# Substitutions in a minibinder against an ImmA/IrrE family metallo-endopeptidase

The site on this ImmA/IrrE family metallo-endopeptidase, from Candidatus Saccharibacteria, posed a problem of mixed chemistry. Acidic and basic side chains lay close together on its helices, beside exposed hydrophobic residues and a stretch of strand and loop. A binder had to cover the nonpolar surface while accommodating charges of both signs.

Target sequence, possibly one domain of the protein: MSSLIKNLESKFPDMTFAEGPRAHWSPDTQTVYYDPKERHADWVLLHETSHAALNHHRYVRDIELLDIEREAWSYAVEQLAPQYSITIDPTFIETQLDTYRDWIHSKSTCPHCQSNGFERQKHNYCCPHCGSSWQTNIGIDVGIRRVISSR

Starting design, a 72-residue minibinder: RPPRRLSRRRRRRIAALERQLKRAYYEEILSLARAAAASSGSSSGGGLGFDFDELIPAVRPFNALLRSARSL

All structures and binding effects described here came from computation, not from experiment.

In the starting model, the binder's first helix set R19, K22 and R23 against target D98 and D102, while its Y26, I29 and L30 covered the region around target I63 and L66. A glycine-rich loop led to the second helix, which lay along target N116, F118 and P128. Each candidate was made from the running best and compared with it.

## F52→H

This substitution was predicted to be neutral, so the running best stayed as it was. In the binder's second helix, F52 had rested against target R61, F118 and E119. Histidine kept F118 and exchanged the other contacts for R120, suggesting that a smaller, more polar ring could serve here.

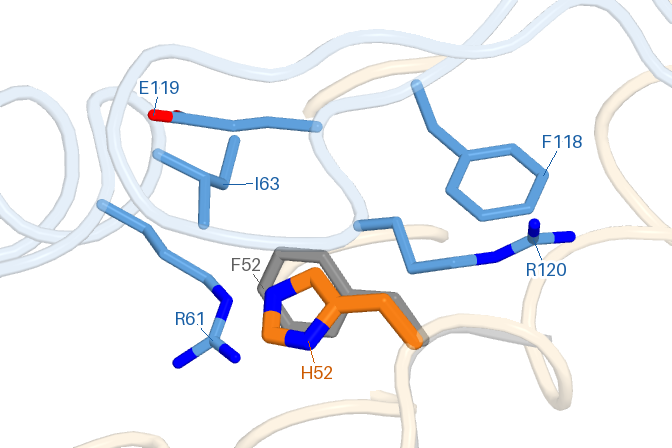
F52→H near target R61, F118, E119 and R120, with the old side chain gray, the new one orange and target residues blue. Throughout, dashed lines are the polar contacts of just the one model drawn; some don't hold up in repeat predictions, and the text doesn't count them.

## N63→H

The modelled interface deteriorated, and N63 was retained. This second-helix asparagine had contacted target S115 and N116 and hydrogen-bonded to the N116 backbone. Histidine reached target N116, P128 and H129 without that bond, and binder F62 lost target H105. New contacts from binder Y25 and E27 did not compensate, so the compact amide probably suited this loop better.

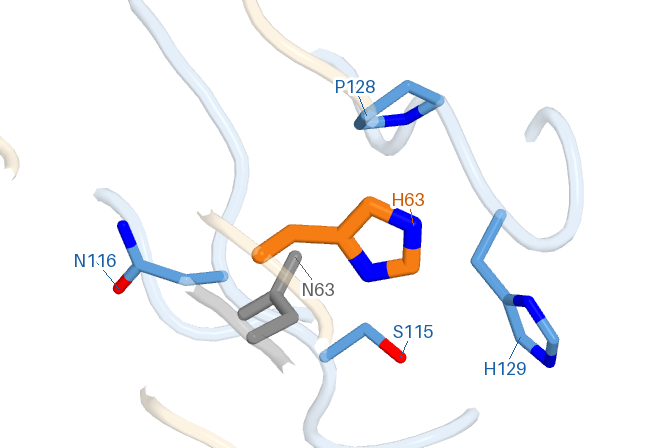
N63→H with target S115, N116, P128 and H129.

## F52→H, N63→E and L66→T

This candidate was far less likely to bind, by the model, and was discarded. It could not be placed reliably on the target. All the changes lay in the second helix, where binder L66 had only grazed target H105. Since F52→H alone had been neutral, losing the N63 amide or the leucine was the likelier cause, though neither was isolated.

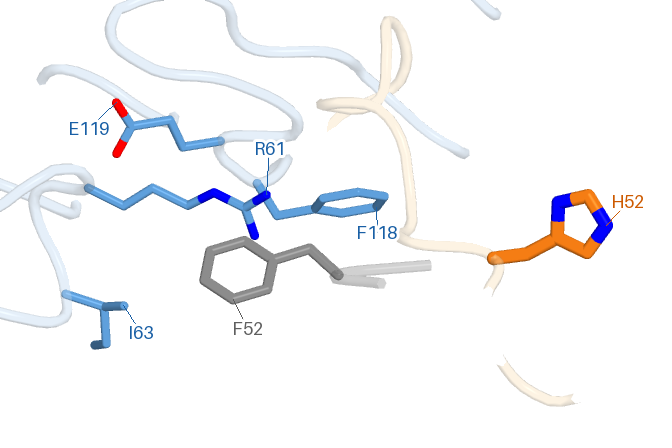
F52→H, laid onto the earlier design's pose, with target R61, I63, F118 and E119.

## D53→E

Lengthening this second-helix acid was predicted to make no appreciable difference, and it was not kept. Neither aspartate nor glutamate held a persistent contact with the target, consistent with the neutral result.

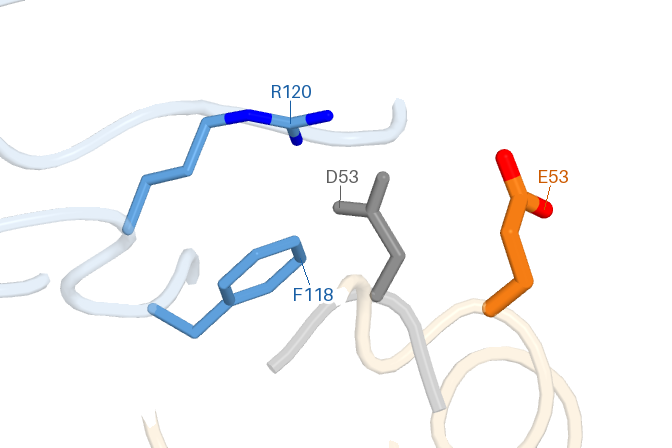
D53→E with target F118 and R120.

## L30→M

Methionine was predicted to weaken binding and was not adopted. Binder L30, in the first helix, had nestled against target I63, L66 and D67; methionine kept these and added R70. Elsewhere, binder Y26 and E27 gained polar contacts, but Y25 lost its hydrogen bond to target N116, and F62 lost target H105 and N116. The longer, more flexible side chain may have shifted how the helices sat.

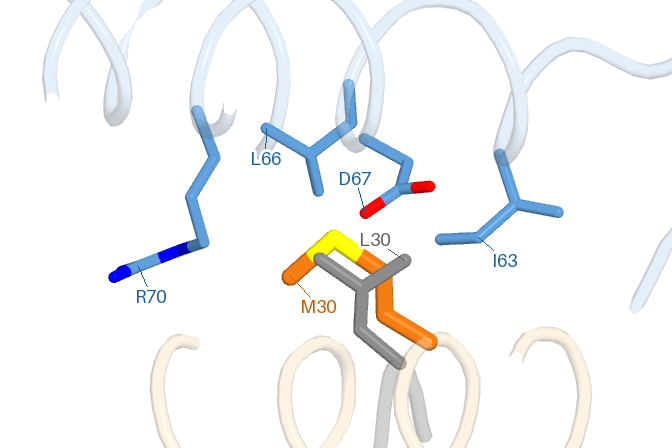
L30→M with target I63, L66, D67 and R70.

## G46→I

This substitution was predicted to be beneficial, and the candidate became the running best. The loop glycine had made no lasting contact, whereas isoleucine lay against target E64 and D67. Binder L30 also reached target R70, although Y25 lost its hydrogen bond to target N116. A bulky side chain may have helped by adding surface or by restricting a very flexible loop.

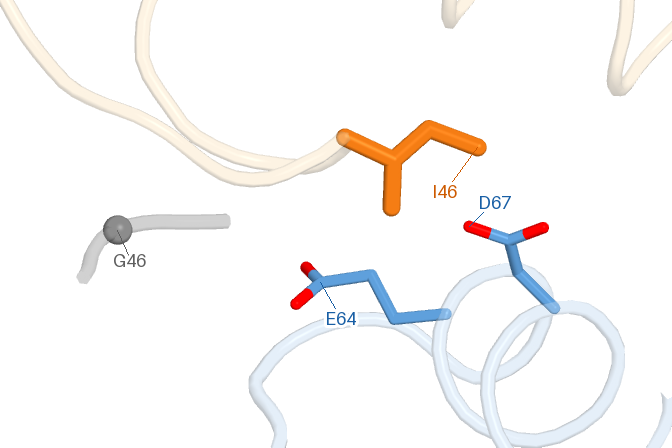
G46→I with target E64 and D67, the old binder laid onto the new pose.

## R23→S, D53→E and F62→Y

Together these were predicted to be strongly deleterious and were rejected. No dependable binding mode emerged. In the running best, binder R23 had formed salt bridges with target E94 and D98, D53 now paired with target R120, and F62 lay against target H105 and N116. Serine could not supply arginine's charge, but the added hydroxyl at position 62 or the longer acid might also have mattered.

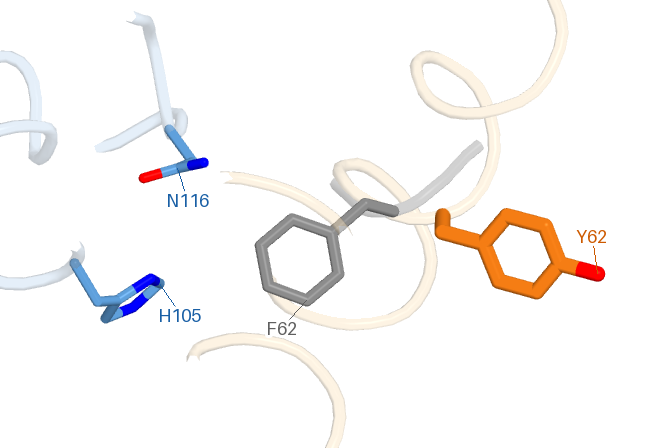
F62→Y, laid onto the earlier design's pose, with target H105 and N116.

## L30→I, G47→Q and P57→A

The modelled interface improved, and all three substitutions entered the running best. Binder I30 touched the same target residues as leucine had: I63, L66, D67 and R70. In the loop, Q47 lost the backbone hydrogen bond that glycine had made to target R61. Position 57 had no persistent contact either way, though alanine generally suits a helix better than proline.

The surroundings rearranged. Binder I46 moved from target E64 and D67 toward H56 and I68, L48 gained target I63, and F52 left target R61. A better-seated loop was a plausible explanation, but no single substitution could be credited.

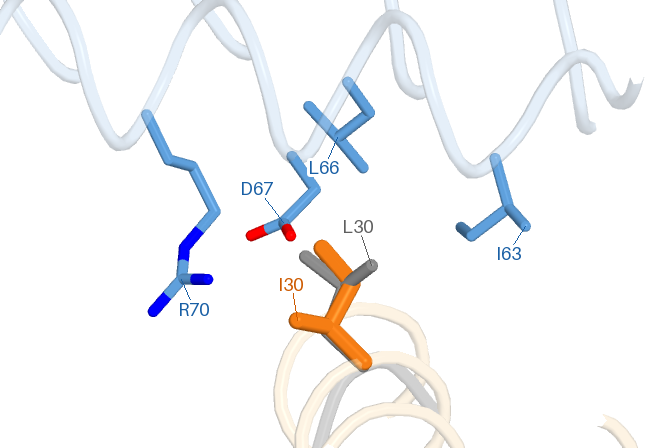
L30→I with target I63, L66, D67 and R70.

## R19→P, R23→E and I46→V

This combination was predicted to weaken binding greatly and was dropped. The model found no convincing placement for it. Binder R19 had paired with target D98 and D102, and R23 with D98. Proline removed a charge and could disrupt the first helix, while glutamate would face an acid. Valine also shortened the loop side chain that had touched target H56, H57 and I68. Their separate effects were unresolved.

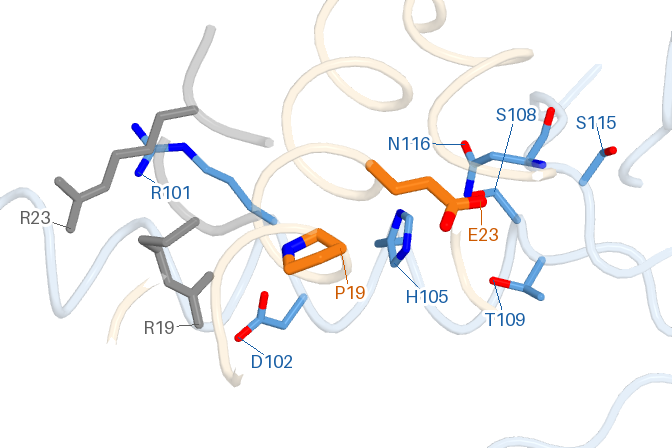
R23→E and R19→P, laid onto the earlier design's pose, with target residues including R101, D102, H105 and N116.

## R19→E

With this substitution alone, the candidate was far less likely to bind, by the model, and R19 stayed. The arginine's salt bridges to target D98 and D102 gave way to a complex with no trustworthy arrangement. Placing a carboxylate beside those acids most likely turned attraction into repulsion.

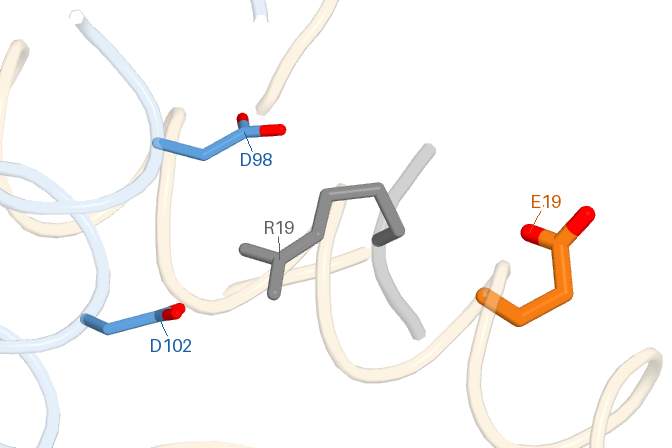
R19→E, laid onto the earlier design's pose, with target D98 and D102.

## R23→M, I30→M and L66→F

These substitutions were predicted to be highly deleterious, and none was kept. The binder's position became uncertain, so new contacts could not be assigned. Methionine at position 23 lacked the charge to pair with target D98, and methionine at 30 had already fared worse than leucine. Phenylalanine added bulk where binder L66 had only brushed target H105. Any of these could have contributed.

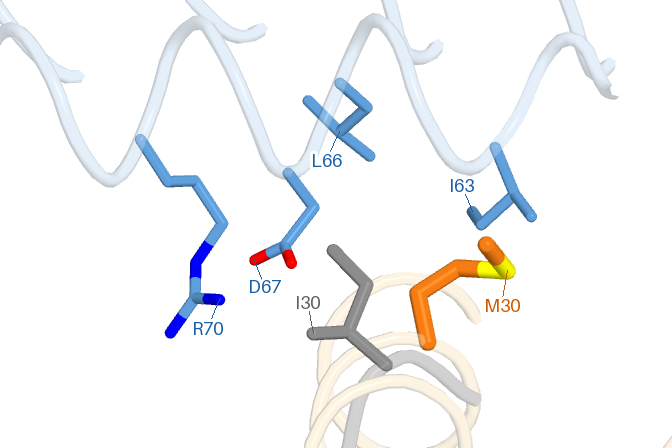
I30→M, laid onto the earlier design's pose, with target I63, L66, D67 and R70.

## I46→L

The predicted effect was neutral, and isoleucine remained. Binder I46 had contacted target H56, H57 and I68, while leucine held no consistent contact. Those particular contacts therefore seemed dispensable, and the earlier gain at this position may have owed more to replacing a flexible glycine.

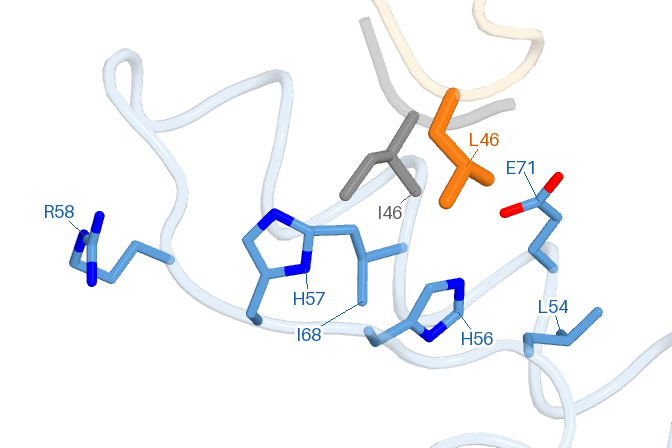
I46→L with target residues including H56, H57, I68 and E71.

## R23→K

Lysine was predicted to be deleterious and was not carried forward. Binder R23 had paired with target D98 while lying against R101, despite their shared charge. Lysine still touched R101 but paired with target E94 instead. Binder E27 also lost its salt bridge to target R70, and L48 lost target I63. Positive charge alone appeared insufficient; arginine's reach and broad guanidinium group probably fitted better.

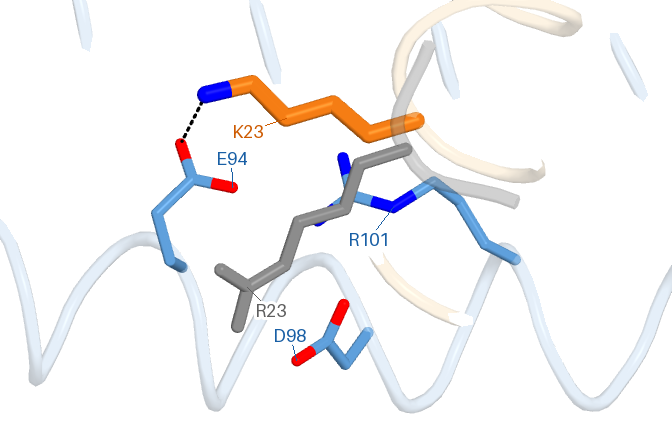
R23→K with target E94, D98 and R101.

## K22→S

The modelled interface deteriorated, so K22 stayed. This first-helix lysine had formed a salt bridge with target D102 and leaned against H105. Serine only skimmed target R101, and binder Y26 also lost its side-chain contact with H105. The position seemed to need both length and charge.

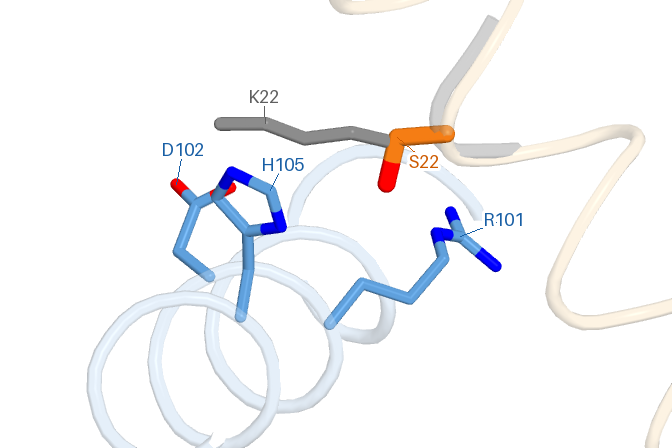
K22→S with target R101, D102 and H105.

## R23→K, Y26→L and I46→G

Predicted binding weakened sharply, and the running best was unchanged. Binder K23 again paired with target E94 in place of D98. Leucine at 26 kept target I63, L66 and R101 but lost I104 and H105, including tyrosine's hydrogen bond to the H105 backbone. Glycine left only glancing loop contacts, and binder K22 lost target D102. The lysine and glycine had each been unfavorable in single comparisons, so the cost of losing tyrosine could not be separated.

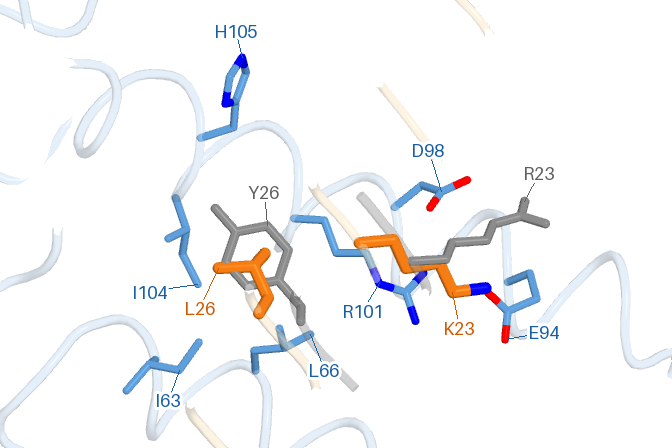
Y26→L and R23→K with target I63, L66, E94, D98, R101, I104 and H105.

## R23→M, I30→E and I56→L

The model made this candidate much less likely to bind, and it was set aside. It had no reliable docked structure. Beyond removing the charge of binder R23, it put an acid where I30 had met target I63, L66, D67 and R70, a partly hydrophobic patch with an acid of its own. Leucine reshaped the second-helix residue that had covered target F118 and P128. The blame could not be divided.

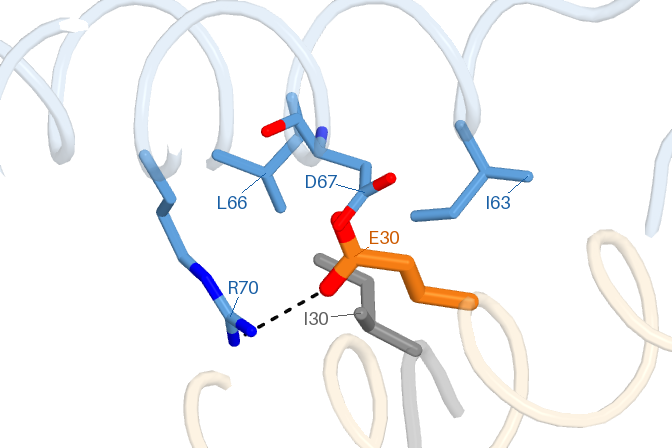
I30→E with target I63, L66, D67 and R70.

## E27→D

Shortening this first-helix acid was predicted to be neutral, and glutamate was retained. Binder E27 had formed a salt bridge with target R70, whereas aspartate made only marginal contact with R70 and R101. Binder I46 lost target H56, and R34 no longer sat near the similarly charged R70. Either the bridge contributed little or reduced repulsion offset its loss.

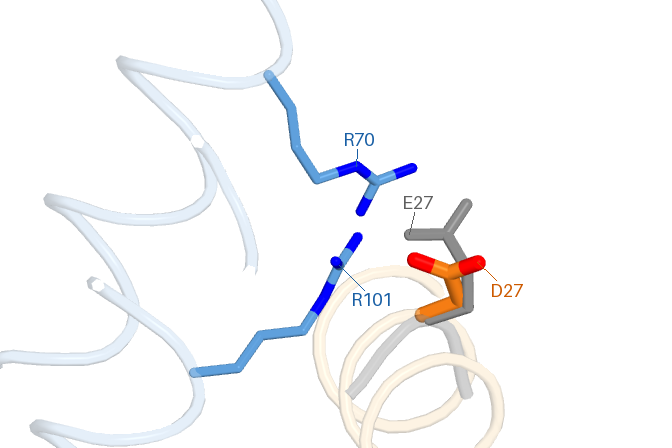
E27→D with target R70 and R101.

## Y25→F, V59→Q and F62→A

The modelled interface deteriorated markedly, and the candidate was not kept. Binder F25 contacted target N116 more closely than tyrosine had. In the second helix, however, Q59 loosened valine's fit against target N116 and G117, and A62 lost phenylalanine's contacts with target H105 and N116. Binder I46 and L48 lost contacts too. Reduced nonpolar coverage was a reasonable inference, without singling out one substitution.

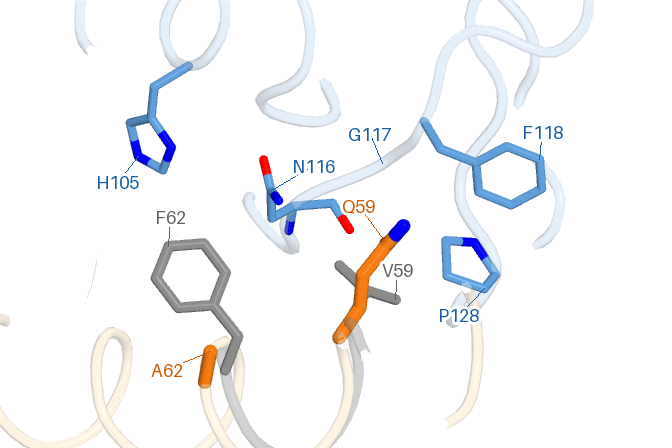
V59→Q and F62→A with target H105, N116, G117, F118 and P128.

## K22→R, F50→V and L66→A

A large loss of binding was predicted, and these substitutions were rejected. Binder R22 preserved the salt bridge to target D102 and added a hydrogen bond to H105. Valine lost the contacts that loop residue F50 had made with target R61 and I63, and alanine gave up binder L66's faint contact with target H105. Binder I46 also left target H56 and I68. Although some contacts formed elsewhere, the pattern suggested an unsettled loop, with the individual causes unresolved.

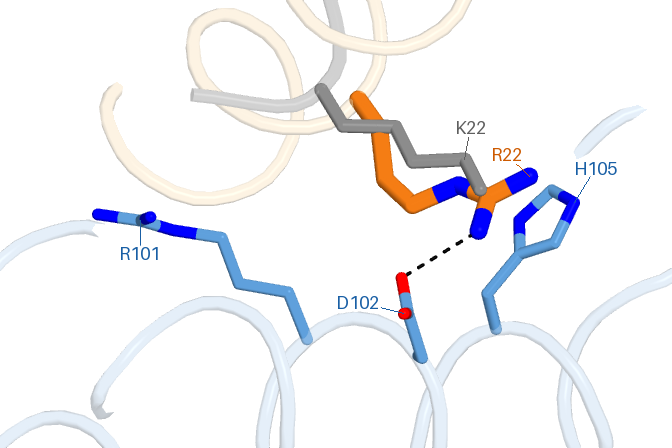
K22→R with target R101, D102 and H105.

## The final design and what the target favored

The best design overall carried L30→I, G46→I, G47→Q and P57→A. It was far more likely to bind than the start, by the model, and its interface was predicted with confidence.

Final sequence: RPPRRLSRRRRRRIAALERQLKRAYYEEIISLARAAAASSGSSSGIQLGFDFDELIAAVRPFNALLRSARSL

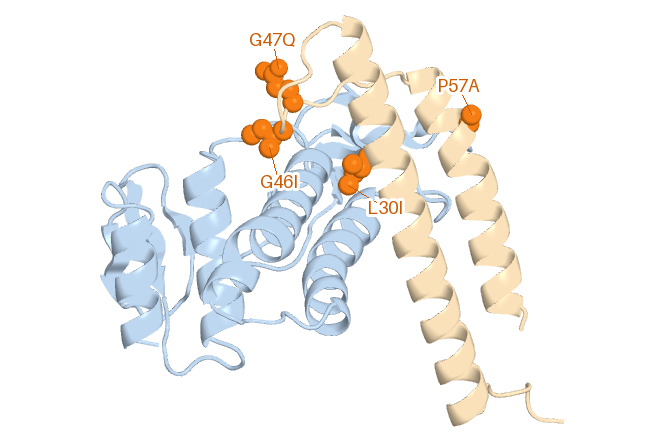
The whole final complex, with the target pale blue, the binder pale orange and side chains that differ from the start as orange spheres.

The predictions favored long basic side chains facing target D98 and D102: arginine at binder positions 19 and 23, and lysine at 22. Beside them, Y26 spanned the region from target I63 and L66 to H105, while a branched hydrophobic residue at 30 covered target I63 and L66. Binder N63 supplied a compact amide for the target's N116 backbone.

The favored loop had a bulky aliphatic residue at 46, with L48 and F50 against target I63. Nonpolar I56, V59 and F62 continued the interface across target F118, P128, N116 and H105. Support for Y26, F50 and these second-helix residues came only from contacts and combined substitutions. Positions 27, 52 and 53 tolerated the modest changes tried.

The predictions argued against an acid at 19, lysine at 23, a short uncharged residue at 22, methionine at 30, glycine at 46 and histidine at 63. Less directly, they discouraged shrinking the aromatic side chains at 26, 50 and 62.